How does a binder grip a surface where greasy and charged groups lie side by side? The target, a putative transcriptional regulator from Nocardia, offers helices studded with aromatic and aliphatic side chains, with arginines among them. A partner has to cover the nonpolar patches while accommodating the charges. Every structure and effect described here is computed by comparing modelled interfaces, and none is measured.

The target sequence is: MDFVNQRVSENAATPFTTVMARVAAAEMAVLDLLARVPWLTVTQLAAEIELDQWVVRWAVIRLGTQRLIERRGGPDTDAWRITWRGKAFLKQIARDLEPRGRT

The starting binder, a nanobody, is: QVQLQESGGGLVQPGGSLRLSCAASGSISDEDFVGWYRQAPGKQREPVAISFSPEFPAYAEPVKGRFTISRDNAQNKVYLQMNSLKPEDTAVYYCWLHVWDTMEESWGQGTQVTVSS

A model of the two together, with the target as the first chain:
Amino acid sequence: MDFVNQRVSENAATPFTTVMARVAAAEMAVLDLLARVPWLTVTQLAAEIELDQWVVRWAVIRLGTQRLIERRGGPDTDAWRITWRGKAFLKQIARDLEPRGRT
Amino acid sequence: QVQLQESGGGLVQPGGSLRLSCAASGSISDEDFVGWYRQAPGKQREPVAISFSPEFPAYAEPVKGRFTISRDNAQNKVYLQMNSLKPEDTAVYYCWLHVWDTMEESWGQGTQVTVSS
């Protein structure tokens, strides 16, 4: 009984802080991708970014609440695009993190 | 909006177990987030356990290894198995649901859990 050399954590459960860190990283990856390619589903986003779908779903919820991305057509559709606010947000973040020396 | 109703709370001795149940008035799907929060007297409501998918639960540090969240989407129910209960677990426990399709969340009215000799 050698489970991939004991890669299973000694804790059977994942703490919330680990989840929040993954979601924060996913938010930026989703926003960057949608700035280049509109109308992607959670499945497509998750595959391209190489994250679990539930991580991407929570990231999409948080970005959508901030109106940085939007869903096509309503609740039965899972296709998303970046909004003008989302594009402006990315530009502002780029300025804040890398001032003038990198324009 | 989906309505949530908790049951299974009560008085239990330290080291005991309880199983909380939450009945939802609407469908729960694999894309929905379901969970349990708790609020002790004088404290803010805090997350205890969240099922982000049927295969991925996450827990607050104080309950890790003692509590297990599960869901039964076919019966629109969510459960919290609480083992090795401690006086610090005394709180009102609330069921929580975030519906992916509508982006709406719902809260139950809460069930009291008291761990005391």

Numbering is sequential along each chain, with no antibody scheme applied. All changes are in the binder, and each mutant is made from and compared with the incumbent, the best design so far.

Is the A58L, D101N mutant predicted to bind worse than the starting design? Yes, far worse. Binder A58 in CDR2 rests against target F16, and the backbone of D101 in CDR3 hydrogen-bonds to target R71. The mutant has no reliable pose. Leucine may crowd F16, or the lost negative charge may matter near the arginine.

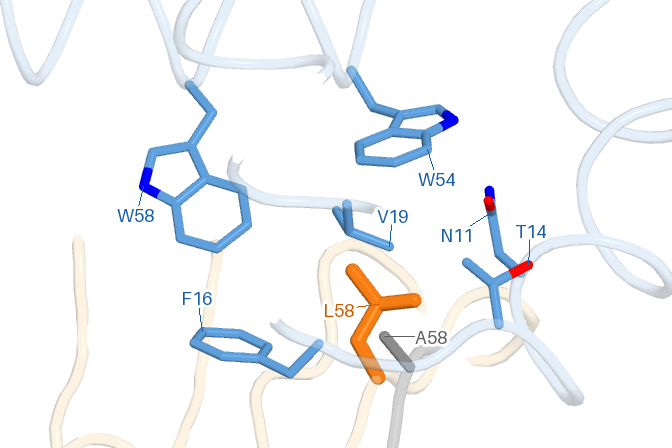
A58L is shown near target F16 and V19, with the old side chain gray, the new one orange and target residues blue. Each close-up shows one of several predicted models, with close polar atoms joined by dashes; the description keeps to bonds found in a majority of the models.

Will F52I with S53E let the binder engage the target more strongly? No, far less strongly, by prediction. Binder F52 in CDR2 lies against target V19, W54 and W58, while S53 only grazes target W54. No convincing complex remains. Isoleucine probably cannot replace a flat ring between tryptophans, though the added charge could also hurt.

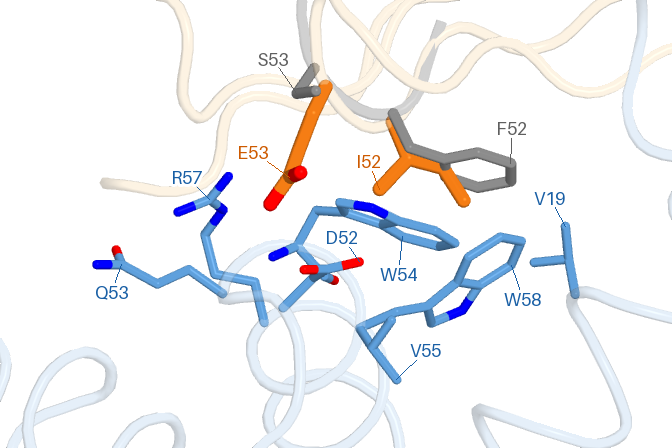
F52I and S53E are overlaid on the earlier pose, near target V19, W54 and W58.

Is it correct to say that the E55D, P57S mutant outperforms the incumbent in predicted binding? Correct, and it takes over. In CDR2, position 55 has no lasting target contact with either acid, and position 57 merely brushes target T14 before and after. The contacts do not explain the gain, although removing a proline might let the loop settle differently.

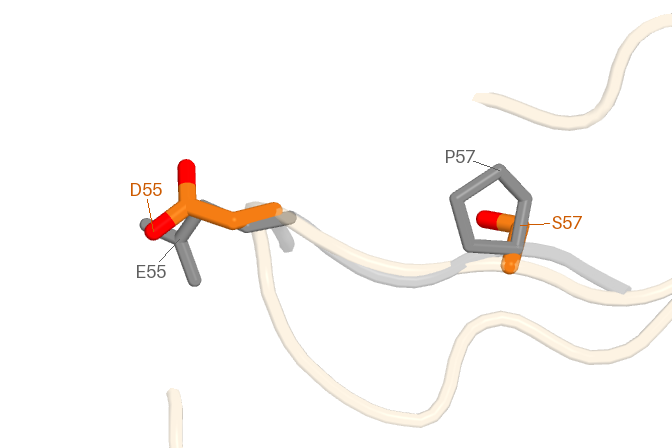
P57S and E55D are shown, with no target residue close enough to draw.

Should the S57G, T102I mutant be considered a downgrade? No, it is predicted to be a lateral move, so the incumbent stays. Glycine brushes target N11 as well as the T14 that serine touched, and CDR3 position 102 finds no steady partner either way. Binder W96 gains contact with target W58, without evident benefit.

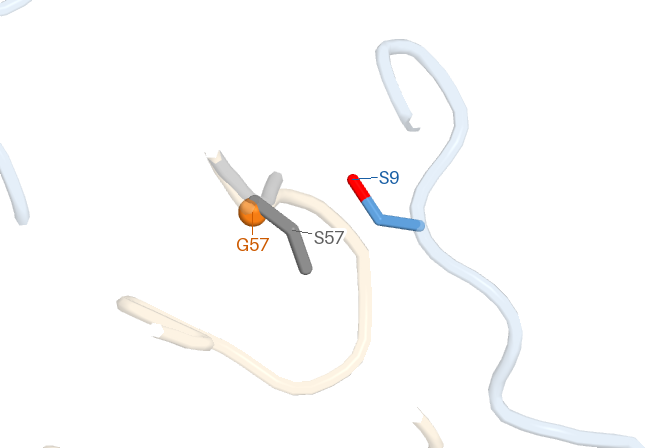
S57G is shown near target S9, with the old binder overlaid on the new pose.

Does E31D with I50T disrupt association with the target? No, modelled association is promoted, and both changes carry forward. Binder E31 in CDR1 already lies against target R57 and makes a backbone hydrogen bond to it. Aspartate keeps both contacts and adds a salt bridge, plausibly because the shorter acid places its charge better. In CDR2, T50 meets target F16 as isoleucine did, and binder K64 picks up target P15. The salt bridge is an appealing explanation, but neither change is tested alone.

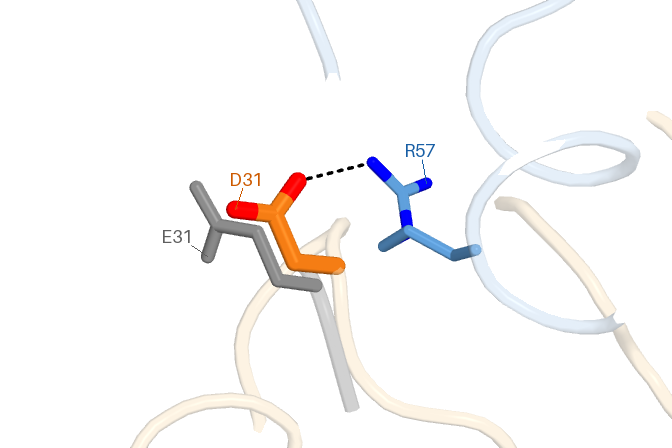
E31D is shown beside target R57.

What is the predicted effect of D55E with W100F? Negative, and heavily so. Binder D55 only skims target N11, whereas W100 in CDR3 spans target V42, R57, V60 and I61. The mutant cannot be placed with confidence. Glutamate at 55 was compatible with the starting pose, so suspicion falls on phenylalanine, which offers less surface than tryptophan.

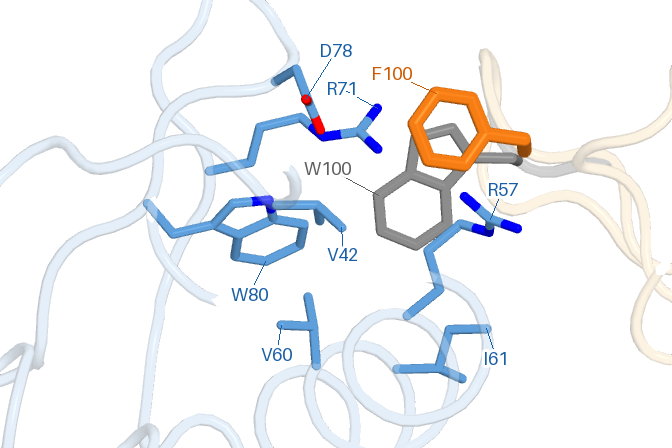
W100F is overlaid on the earlier pose, among target V42, R57, V60 and I61.

Is the F33N, D101Y mutant expected to bind worse than the incumbent? Yes, far worse. Binder F33 in CDR1 covers target R57, W58 and I61, but asparagine reaches only W58. Y101 keeps the backbone bond to target R71, touches target P75 and D76, and hydrogen-bonds to the latter. These additions on a loop apparently cannot repay the loss of the ring or the acid.

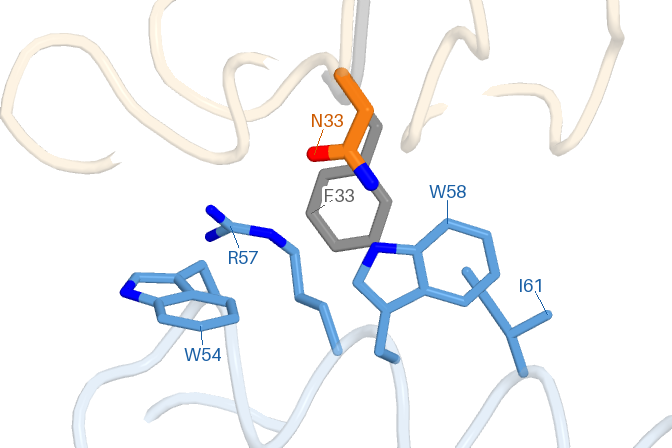
F33N is shown near target R57, W58 and I61.

Will D31L with H98P give stronger engagement? No, the prediction is far weaker, with no dependable pose. Leucine cannot form the salt bridge that binder D31 makes with target R57. Proline replaces a CDR3 histidine that rests on target I61, and because it removes a backbone NH and restricts the chain, it may distort the loop.

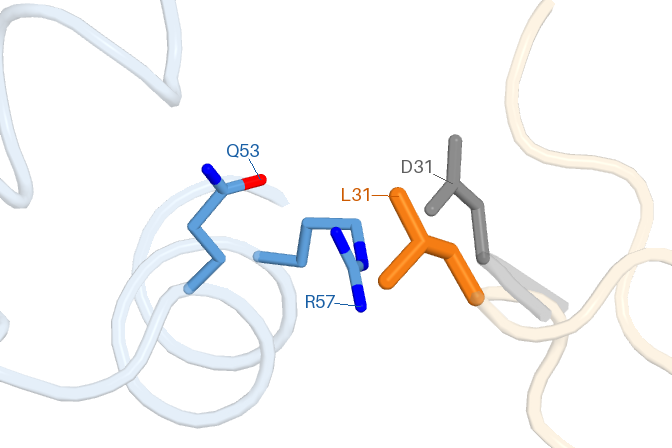
D31L is overlaid on the earlier pose, near target Q53 and R57.

Is it correct that the D31L, W100Y mutant outperforms the incumbent? Incorrect; it is predicted to underperform badly, and its placement is uncertain. Both original residues touch target R57, so that arginine loses its acid partner and its tryptophan neighbour together. Tyrosine also brings a smaller ring and a polar hydroxyl to the patch formed by target V42, V60 and I61, which may be a poor match.

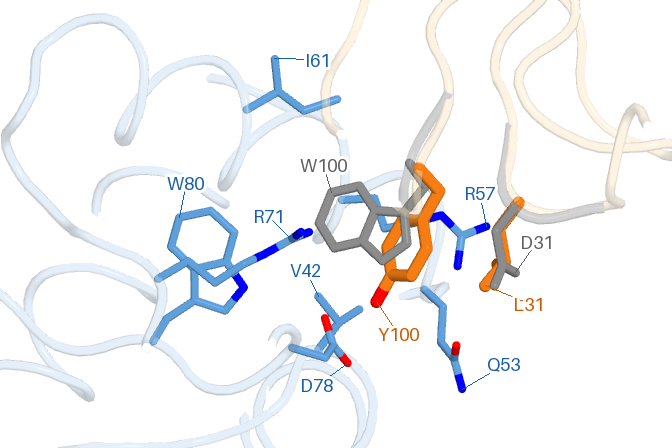
W100Y and D31L are overlaid on the earlier pose, near target V42, R57 and I61.

Does the F52L, W100R mutant count as a downgrade? Yes, a steep one in predicted binding, and no clear pose emerges. Leucine takes away the ring that meets target V19, W54 and W58. Arginine would put a positive charge on a largely nonpolar patch beside target R57. Either could account for the result.

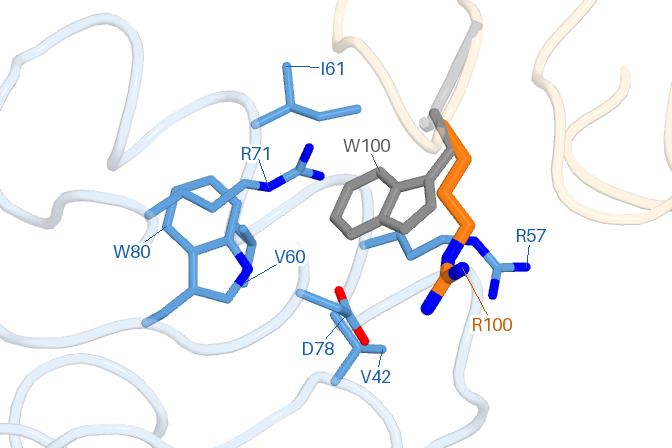
W100R is overlaid on the earlier pose, near target R57, V60, I61 and R71.

Does S57T with W100D disrupt association? Yes, modelled association is weakened, and the binder adopts a different pose. Binder D100 leaves the tryptophan's patch and only grazes target R85. Position 57, formerly brushing target N11 and T14, now forms a backbone-to-backbone hydrogen bond with target R100. A small acid seems unable to hold the original site, even with an arginine there to attract it.

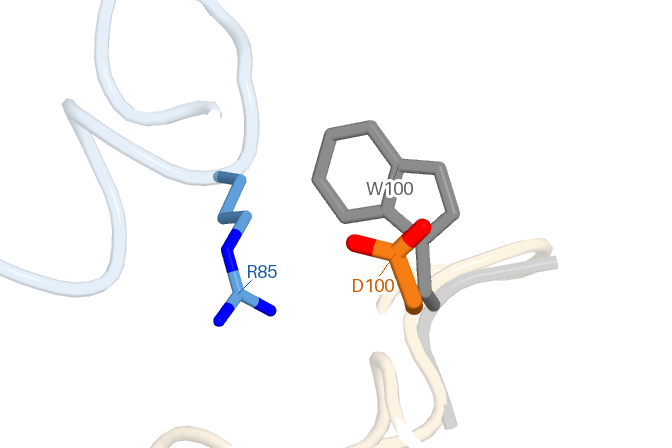
W100D is shown near target R85, with the old binder overlaid on the new pose.

What effect is D101G with M103Y predicted to have? A strongly negative one. Binder G101 loses the backbone bond to target R71 and makes only glancing contact with it and with target P75 and D76. Nearby in CDR3, Y103 meets the same target I61, R71 and W80 as methionine did. Glycine may loosen the loop, or the rigid ring may fit less well than a pliable methionine.

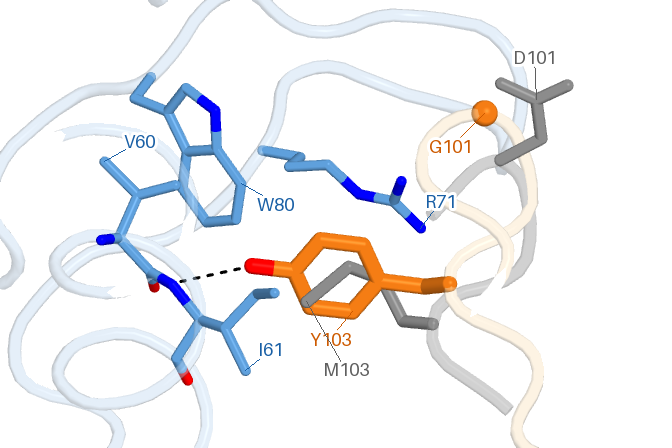
M103Y and D101G are shown near target I61, R71 and W80.

Is the D31W, F56Y mutant a worse binder than the incumbent? Yes, far worse in the prediction, which yields no trustworthy pose. Tryptophan removes the charge that pairs with target R57 and adds considerable bulk. Binder F56 in CDR2 nestles against target T14, V19 and W54, where an added hydroxyl may lack room or a partner.

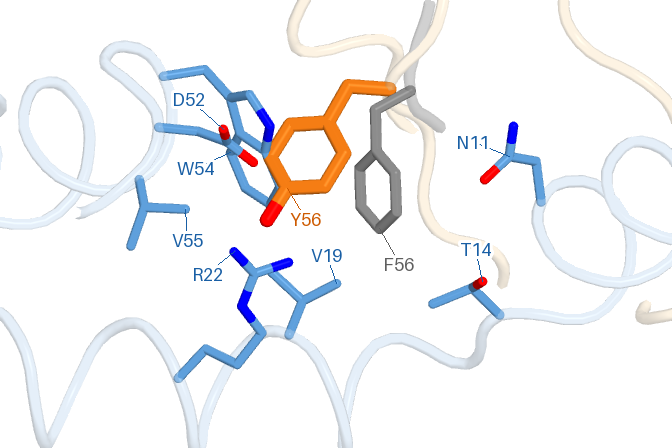
F56Y is overlaid on the earlier pose, near target T14, V19 and W54.

Will D55T with F56P strengthen engagement? No, it is expected to be far weaker, and the complex is poorly defined. Binder D55 has only a slight contact with target N11 to lose. Proline is the likelier cause, since it removes the ring from target T14, V19 and W54 and constrains the CDR2 backbone.

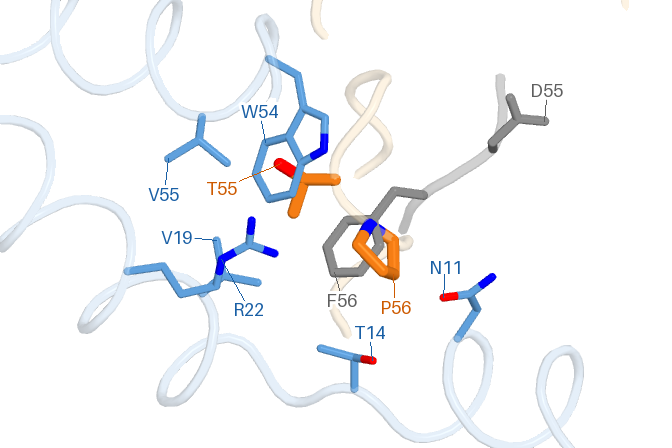
F56P and D55T are overlaid on the earlier pose, near target N11, T14, V19 and W54.

Is it fair to say that the F33Y, F56W mutant outperforms the incumbent? No, its predicted binding falls far short, with no settled pose. Both changes enlarge a binder phenylalanine, one on target R57, W58 and I61, the other on target T14, V19 and W54. Aromatic character alone is apparently insufficient, and at least one of these sites may be too snug for more atoms.

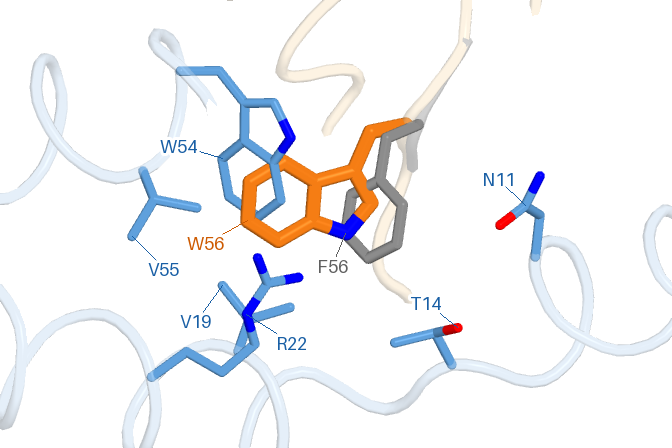
F56W is overlaid on the earlier pose, near target T14, V19 and W54.

Should the T50I, H98F mutant be considered a downgrade? No, it is a predicted upgrade and becomes the incumbent. The restored binder I50 still meets target F16, and F98 rests on target I61 as histidine did. Both changes put a less polar side chain against a hydrophobic partner, which may explain their joint benefit. Binder F52 also gains target M20, while binder A58 loses target V19.

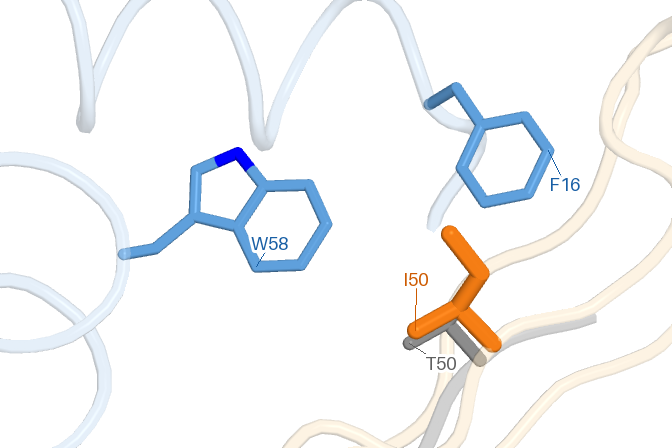
T50I is shown near target F16 and W58.

Does F52W with F56V disrupt association? Yes, severely in the model, leaving no credible pose. Binder F52 now sits among target V19, M20, W54 and W58, where tryptophan may be too large. Valine is probably too short to replace binder F56 against target N11, T14, V19 and W54. Extra bulk at one position evidently does not make up for less at the other.

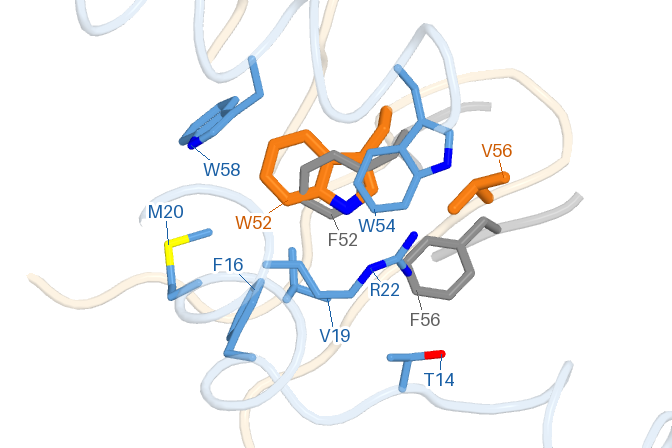
F52W and F56V are shown near target V19, M20, W54 and W58.

What is the predicted effect of D31L with F98I? Negative. Binder L31 keeps its packing and backbone bond with target R57 but lacks the salt bridge, and I98 meets target W58 instead of I61. Binder F52 loses target M20 and gains a backbone bond to target R57. Since a pose survives here, the partner changes probably contributed to the earlier, larger losses with D31L.

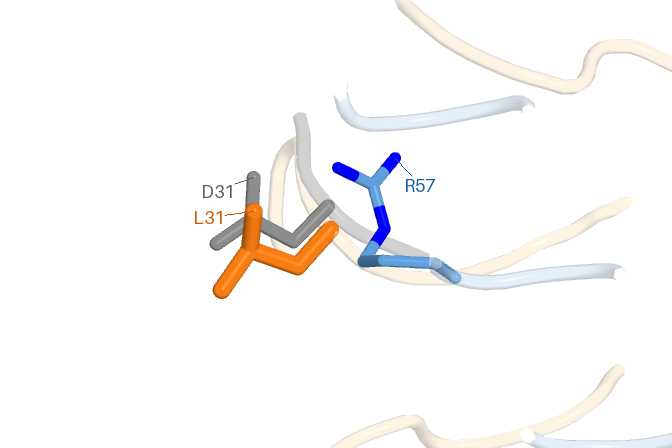
D31L is shown beside target R57.

The best design overall is the one reached with T50I and H98F, which differs from the start by E31D, E55D, P57S and H98F. It is predicted to bind far better than the starting nanobody, although its modelled interface is only moderately confident.

Its sequence is: QVQLQESGGGLVQPGGSLRLSCAASGSISDDDFVGWYRQAPGKQREPVAISFSPDFSAYAEPVKGRFTISRDNAQNKVYLQMNSLKPEDTAVYYCWLFVWDTMEESWGQGTQVTVSS

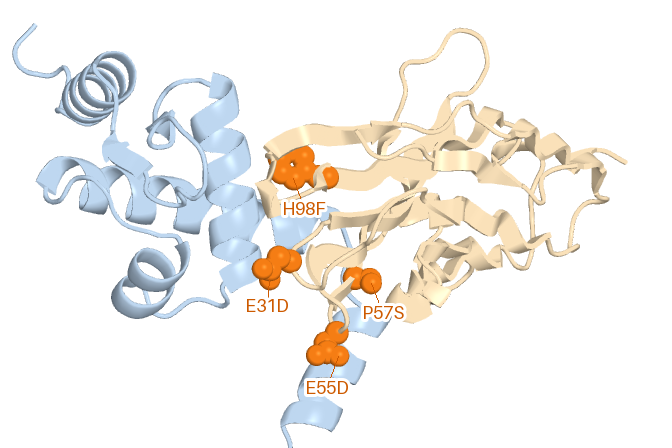
The whole final complex is shown, with the target pale blue, the binder pale orange and side chains that differ from the start as orange spheres.

What does this target want from a binder? The predictions favor closely fitted aromatic rings: binder F52 and F56 around target V19 and W54, F33 across target R57, W58 and I61, and W100 over target V42, R57, V60 and I61. They also favor a short acid at binder position 31 to pair with target R57, and nonpolar I50 and F98 against target F16 and I61. Binder P47, A58 and A60 surround target F16, and the backbone of Y59 bonds to target T14 and F16. Binder D101 and M103, which meet target R71 and W80, are best retained, while positions 55, 57 and 102 make little contact and appear more tolerant.

The predictions argue against shrinking, enlarging or charging the rings at 33, 52, 56 and 100, removing the acid at 31, or introducing proline at contact positions. Because the changes come in pairs, each preference for a single position remains an inference.